# Mutating a nanobody against the DjlA J domain

A histidine just ahead of the target's conserved HPD motif lies against two phenylalanines of the starting binder, within a largely helical site that mixes leucines and methionines with charged residues. The target is the J domain of the co-chaperone DjlA from Aliivibrio fischeri, and the binder is a 125-residue nanobody. Nothing here is assayed: all structures and effects on binding are a model's predictions.

Target sequence: DAYNLLGISEDADPKTIKRAHRKLMNEHHPDKLVAKGLPPEMMNMAKEKAQEIQAAYDLIKKEKGIK

Starting nanobody: QVQLQESGGGTVQPGGSLKLSCSAAPEPGWKVVIMGWFRQAPGQEREFVAGIFMKFPTTYYADSVKGRFTISRDNAMNAVYLQMNSVKAEDTAVYYCAAVYIDTSSPSGRSYNYWGQGTQVTVSS

This is the structural model for those sequences.
């Protein structure tokens, strides 16, 4: 589920949720993974994962009423 | 710099199995994000075989190997494995480990992609 994807408890406070999202995006965003010679397949993996991370965060924000 | 050490290549009969290993030794402050396997047969371009995120259980496979090959990892060892089952003649190739690293000590977060030296897999009767 979305909380497991972000690596946080369902009881996490908004600050923890935002921090987890920021950390994961900094590590997995295609813009951060633009390496010289990165194979297209690995770039596509990164893009797909970043979309999943963002979607999980958006869902948690909606569920928790976070702006 | 980071070194990738591949092993496990060899000759295997059609329908047989073989397990490849690759380990990474990142420098302090670097984190391996994605590891994977590519292969190159004589006269062909290098093609993707399988990939895995080190932080997530998510795996990816080329259509040609789905159901026959399994990628797995050991985060404590910074290692990735490729279990090759039901091998076919078309699986004959040099298999390369690849890893994407990110510098976690810098706000700009540079990344690099490194290749191993390759290990030969030969499927032969």
């Amino acid at each position: 589920d979305a909380y497991n994807l972000l690596g946080i408890s369902e009881d996490a406070d908004p600050k923890t949720i935002k921090r987890a999202h920021r950390k994961l995006m900094n590590e997995h965003h295609p813009d951060k993974l633009v390496a010289k010679g990165l194979p297209p397949e690995m770039m596509n993996m990164a893009k797909e994962k970043a979309q999943e991370i963002q979607a999980a965060y958006d869902l948690i924000k909606k569920e928790k009423g976070i702006k | 710099q980071v070194q990738l050490q591949e092993s496990g290549g060899g000759t295997v009969q059609p329908g047989g199995s073989l397990k490849l290993s690759c380990s990474a030794a990142p420098e302090p402050g670097w984190k391996v994000v994605i590891m994977g396997w590519f292969r190159q047969a004589p006269g062909q371009e290098r093609e993707f075989v399988a990939g895995i995120f080190m932080k997530f259980p998510t795996t990816y496979y080329a259509d040609s190997v789905k159901g026959r090959f399994t990628i797995s990892r050991d985060n404590a060892m910074n290692a990735v494995y490729l279990q090759m089952n039901s091998v076919k003649a078309e699986d004959t190739a040099v298999y390369y480990c690849a890893a994407v690293y990110i510098d976690t000590s810098s706000p700009s977060g540079r990344s690099y992609n490194y290749w191993g030296q390759g290990t030969q897999v030969t499927v032969s009767s």

Numbering is sequential along each chain and follows no antibody scheme. Mutations are always in the binder.

1. F56→Y in CDR2 is worth a look, because it is predicted to impair binding. F56 lies against target L5, L24, H28, K49 and I53. Tyrosine hydrogen-bonds to the L5 backbone but loses L24 and I53, suggesting that the new bond does not repay the lost hydrophobic packing. The starting design stays.

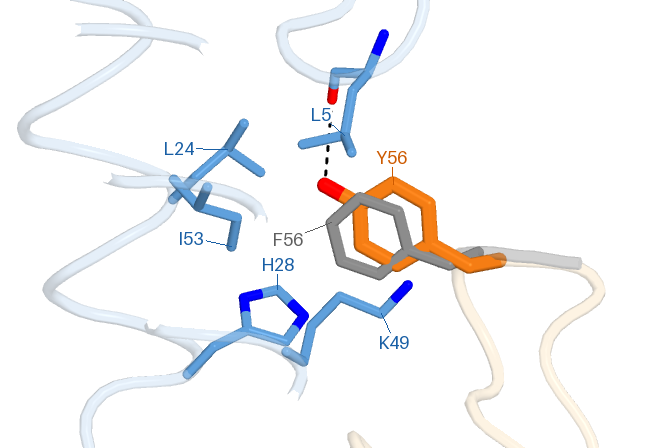
F56→Y, with the old side chain in gray, the new one in orange, and target L5, L24, H28, K49 and I53 in blue. In every panel, a dashed line is a polar contact in that particular model; some don't hold up in repeat predictions, and the text doesn't count them.

2. According to the prediction, the F53→Y variant binds worse than the starting design. In CDR2, F53 rests on target H28, M45 and K49. An added hydroxyl may fit poorly there, but the variant cannot be placed reliably on the target, so the cause is uncertain. F53 is retained.

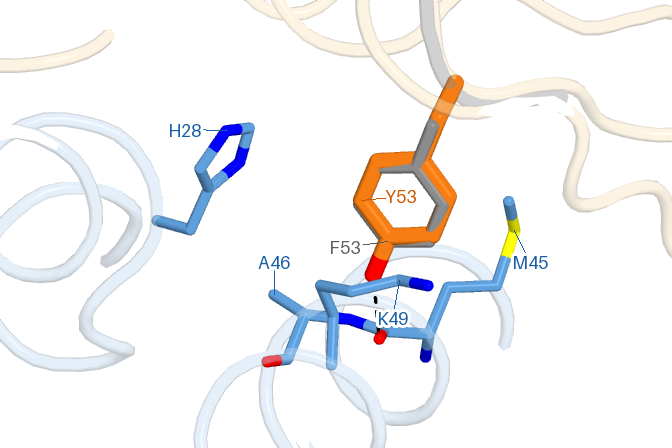
F53→Y beside target H28, M45, A46 and K49.

3. The binder with S108→T in CDR3 is expected to roughly match the starting design. Both side chains only graze target K32, so the extra methyl group apparently has little to work with. The mutation is not kept.

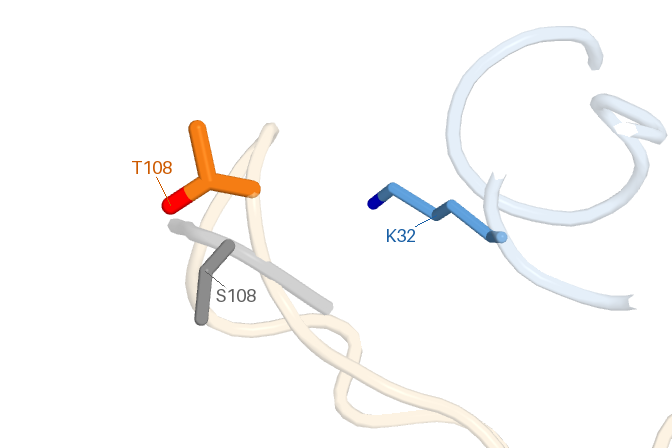
S108→T with target K32.

4. The model says Y60→I in CDR2 and R110→K in CDR3 together weaken the interface. Isoleucine keeps target M45 and reaches E41, but gives up tyrosine's packing and hydrogen bond with E48. Position 110 hardly meets target K32 either way. Several other contacts shift too, and neither mutation can be blamed alone. Both are dropped.

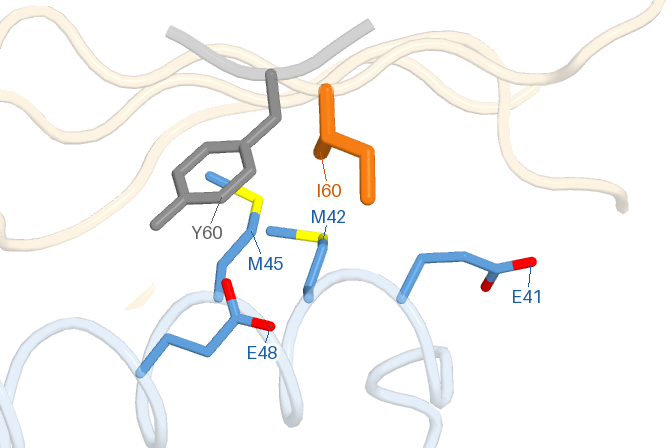
Y60→I near target E41, M42, M45 and E48.

5. The variant with I102→L and N113→A in CDR3, set against the starting design, is predicted to bind about equally well. Leucine preserves the contact with target E27, while alanine keeps target L38 but loses P39. The effects may be small or may cancel, and the pair is not carried forward.

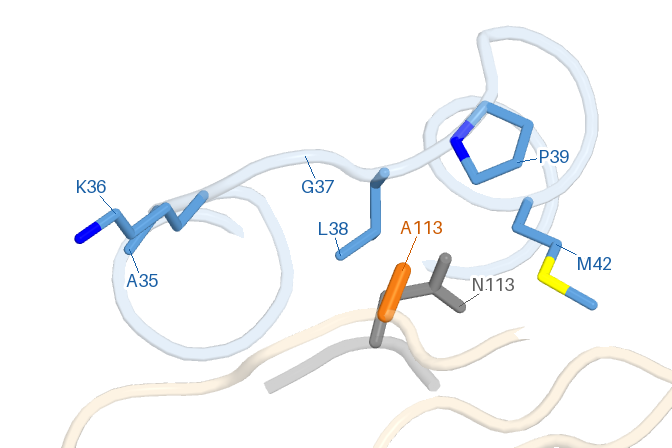
N113→A with target A35 through P39 and M42.

6. Once F56→L is introduced, the modelled interaction weakens. Leucine still meets target H28 and K49 but no longer reaches L5, L24 or I53. Hydrophobicity alone seems insufficient where a broad ring spans several residues, and F56 stays.

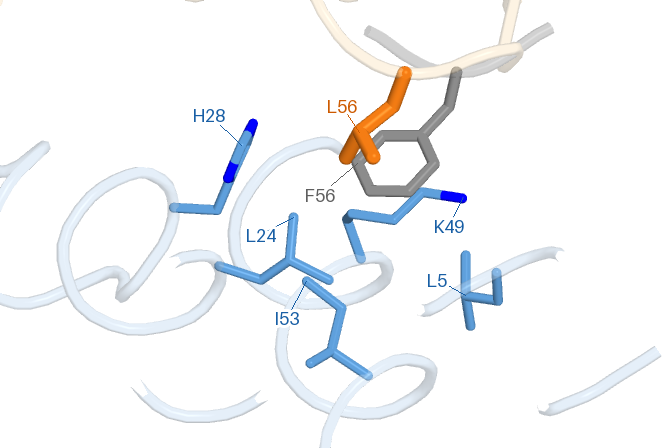
F56→L among target L5, L24, H28, K49 and I53.

7. T58→I in CDR2 deserves a look, because it greatly impairs predicted binding. Threonine both touches and hydrogen-bonds to target K49. Isoleucine cannot form that bond and brings nonpolar bulk toward a charge. This is a plausible cause, though the variant yields no dependable structure to confirm it. The mutation is discarded.

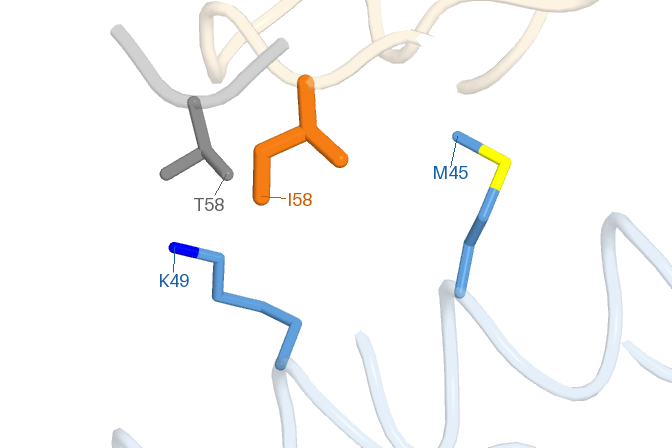
T58→I beside target M45 and K49.

8. According to the prediction, the V100→I variant binds much as the starting design does. This CDR3 position keeps target L38 and adds M42, yet the extra contact brings no evident benefit. The starting design remains the best so far.

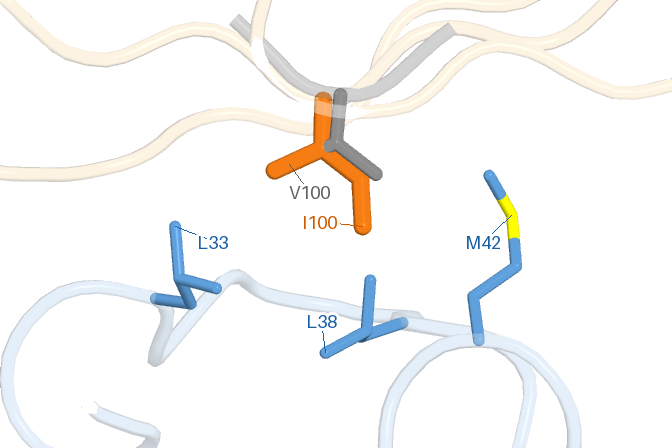
V100→I with target L33, L38 and M42.

9. The binder with V100→L is predicted to outbind the starting design. Leucine keeps target L38 and adds L33. Since leucine and isoleucine are isomers, the difference probably lies in shape, with branching farther from the backbone letting the side chain bridge two target leucines. This becomes the best design so far.

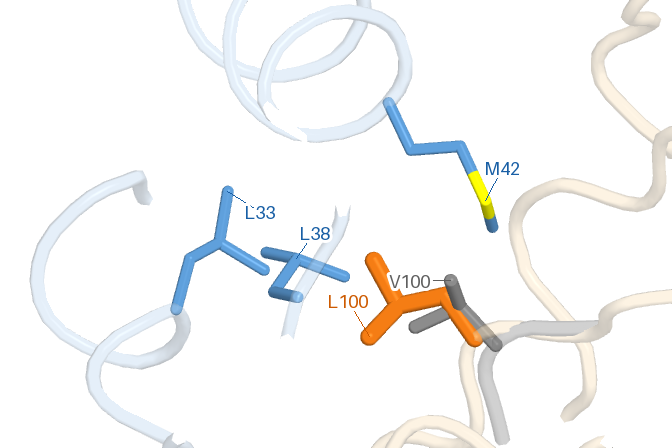
V100→L with target L33, L38 and M42.

10. The model says F56→P severely weakens the interface. Proline removes the ring that here covers target L5, L24, H28 and K49, and it may also distort CDR2. No trustworthy bound structure emerges to separate these explanations, and the mutation is dropped.

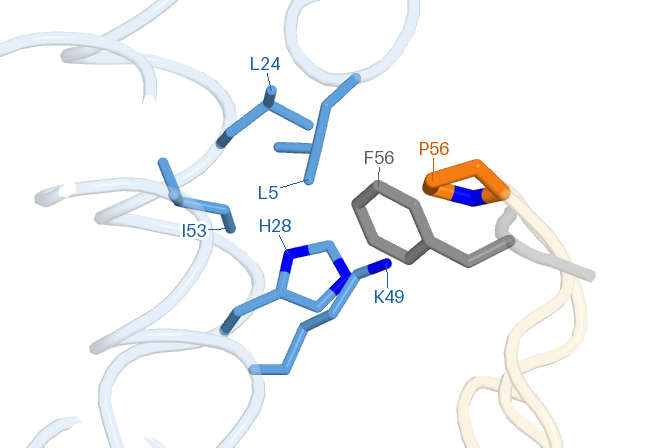
F56→P among target L5, L24, H28, K49 and I53.

11. The N113→F variant, set against the best design so far, is a stronger predicted binder. In this background asparagine contacts only target L38, whereas phenylalanine covers G37, L38, P39 and M42. Binder V33 also gains target L33. A flat ring appears to suit this nonpolar junction of loop and helix, and F113 is carried forward.

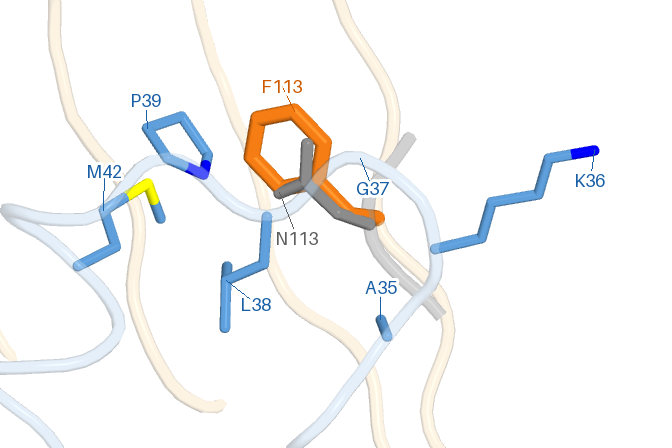
N113→F with target A35 through P39 and M42.

12. Once T58→D and Y60→D are introduced, the computed interaction stays about as strong. D58 replaces the hydrogen bond to target K49 with a salt bridge but sits near the like-charged E52. D60 keeps target M45 and loses the hydrogen bond to E48. Gains and losses may offset each other, and neither mutation is kept.

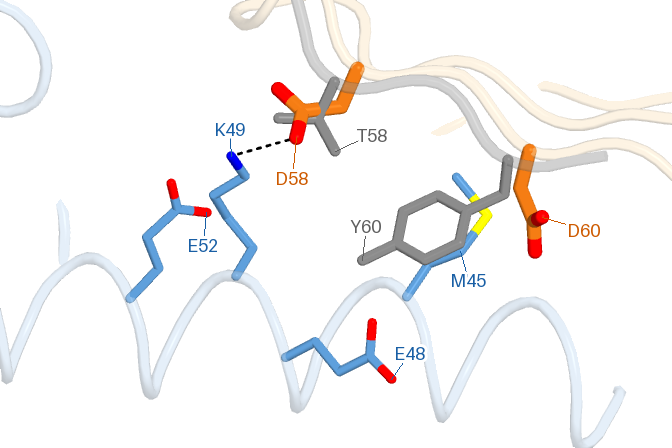
T58→D and Y60→D near target M45, E48, K49 and E52.

13. I102→L on its own is worth a look, because it improves predicted binding. The side chain keeps target E27 and trades L33 for K32, while binder K55 loses its salt bridge to E27. These contacts do not readily explain the gain. The same mutation gave no net benefit in variant 5, where it came with A113 and without L100, so context may matter. L102 is adopted.

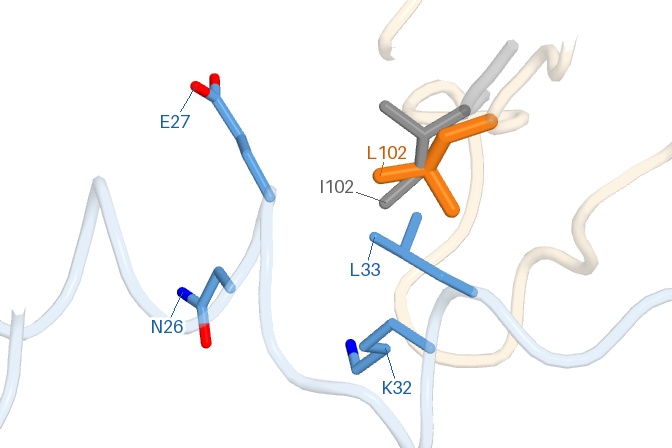
I102→L beside target N26, E27, K32 and L33.

14. According to the prediction, the variant with T104→I and S111→A in CDR3 binds better than the best design so far. Position 104 makes no lasting target contact before or after. A111 stays against target L33 but lacks serine's hydrogen bond to the K32 backbone, and binder L102 also loses K32. The contacts leave the improvement unexplained, and neither mutation can be credited separately. Both are carried forward.

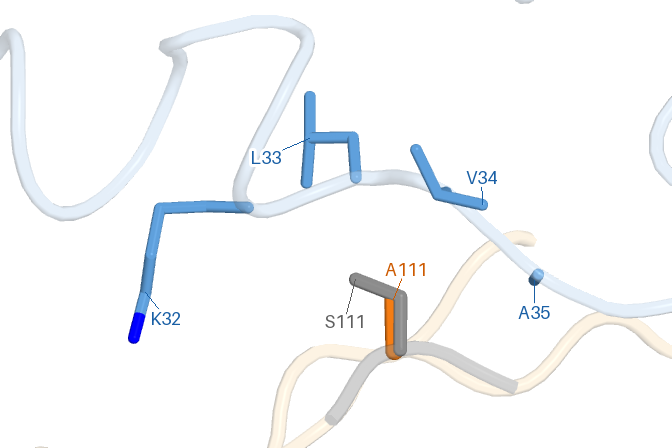
S111→A with target K32, L33, V34 and A35.

15. The binder with F53→V and F56→H is expected to underperform the best design so far. V53 retains target K49 but loses H28 and M45. H56 packs only against target L24, with a backbone hydrogen bond to K49. Reduced aromatic coverage probably outweighs gains such as a hydrogen bond from binder T58 to target E52. Both phenylalanines stay.

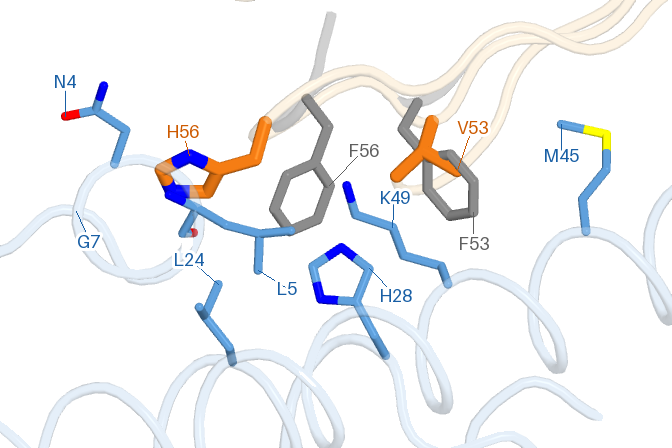
F53→V and F56→H with target residues including L5, L24, H28, M45 and K49.

16. The model says G109→I in CDR3 weakens the interface. Glycine only brushes target K32, and isoleucine only brushes N26, but binder P107 loses its backbone hydrogen bond to K32. Although binder Y60 regains its bond to target E48, the branched residue may disturb a loop shape that glycine permits. G109 is retained.

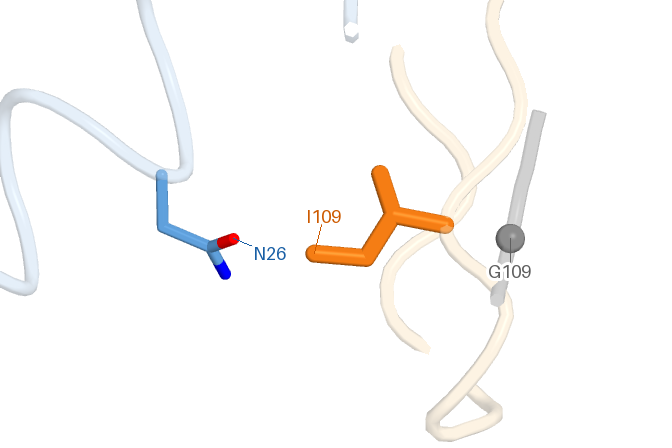
G109→I with target N26.

The best design overall is variant 14, which carries V100→L, I102→L, T104→I, S111→A and N113→F, all in CDR3. It is predicted to bind far better than the starting design, and its interface is modelled with confidence.

Final nanobody: QVQLQESGGGTVQPGGSLKLSCSAAPEPGWKVVIMGWFRQAPGQEREFVAGIFMKFPTTYYADSVKGRFTISRDNAMNAVYLQMNSVKAEDTAVYYCAALYLDISSPSGRAYFYWGQGTQVTVSS

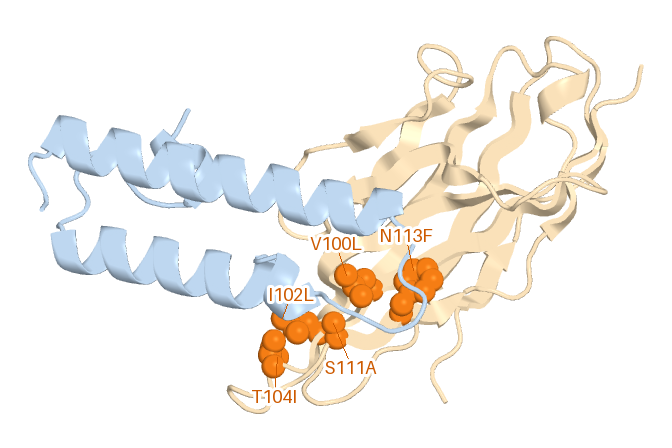
The final complex, with the target in pale blue, the binder in pale orange and the mutated side chains as orange spheres.

Against this target, the predictions favor two hydrophobic clusters. In CDR2, F53 and F56 together cover target L5, L24, H28, M45, K49 and I53, and phenylalanine fares better than every replacement tried. Beside them, position 58 appears to need a polar partner for target K49: threonine serves, and aspartate is tolerated alongside D60. In CDR3, the model favors leucine at 100 to bridge target L33 and L38, and phenylalanine at 113 to cover target G37 through P39 and M42. Framework residues F38, F48 and W115 add packing from target P39 to M45, though they are never varied.

The predictions also favor L102 and the pairing of I104 with A111, for less clear reasons. They argue against adding a hydroxyl to either CDR2 phenylalanine or shrinking those rings, against isoleucine in place of G109, and most strongly against proline at 56 or isoleucine at 58.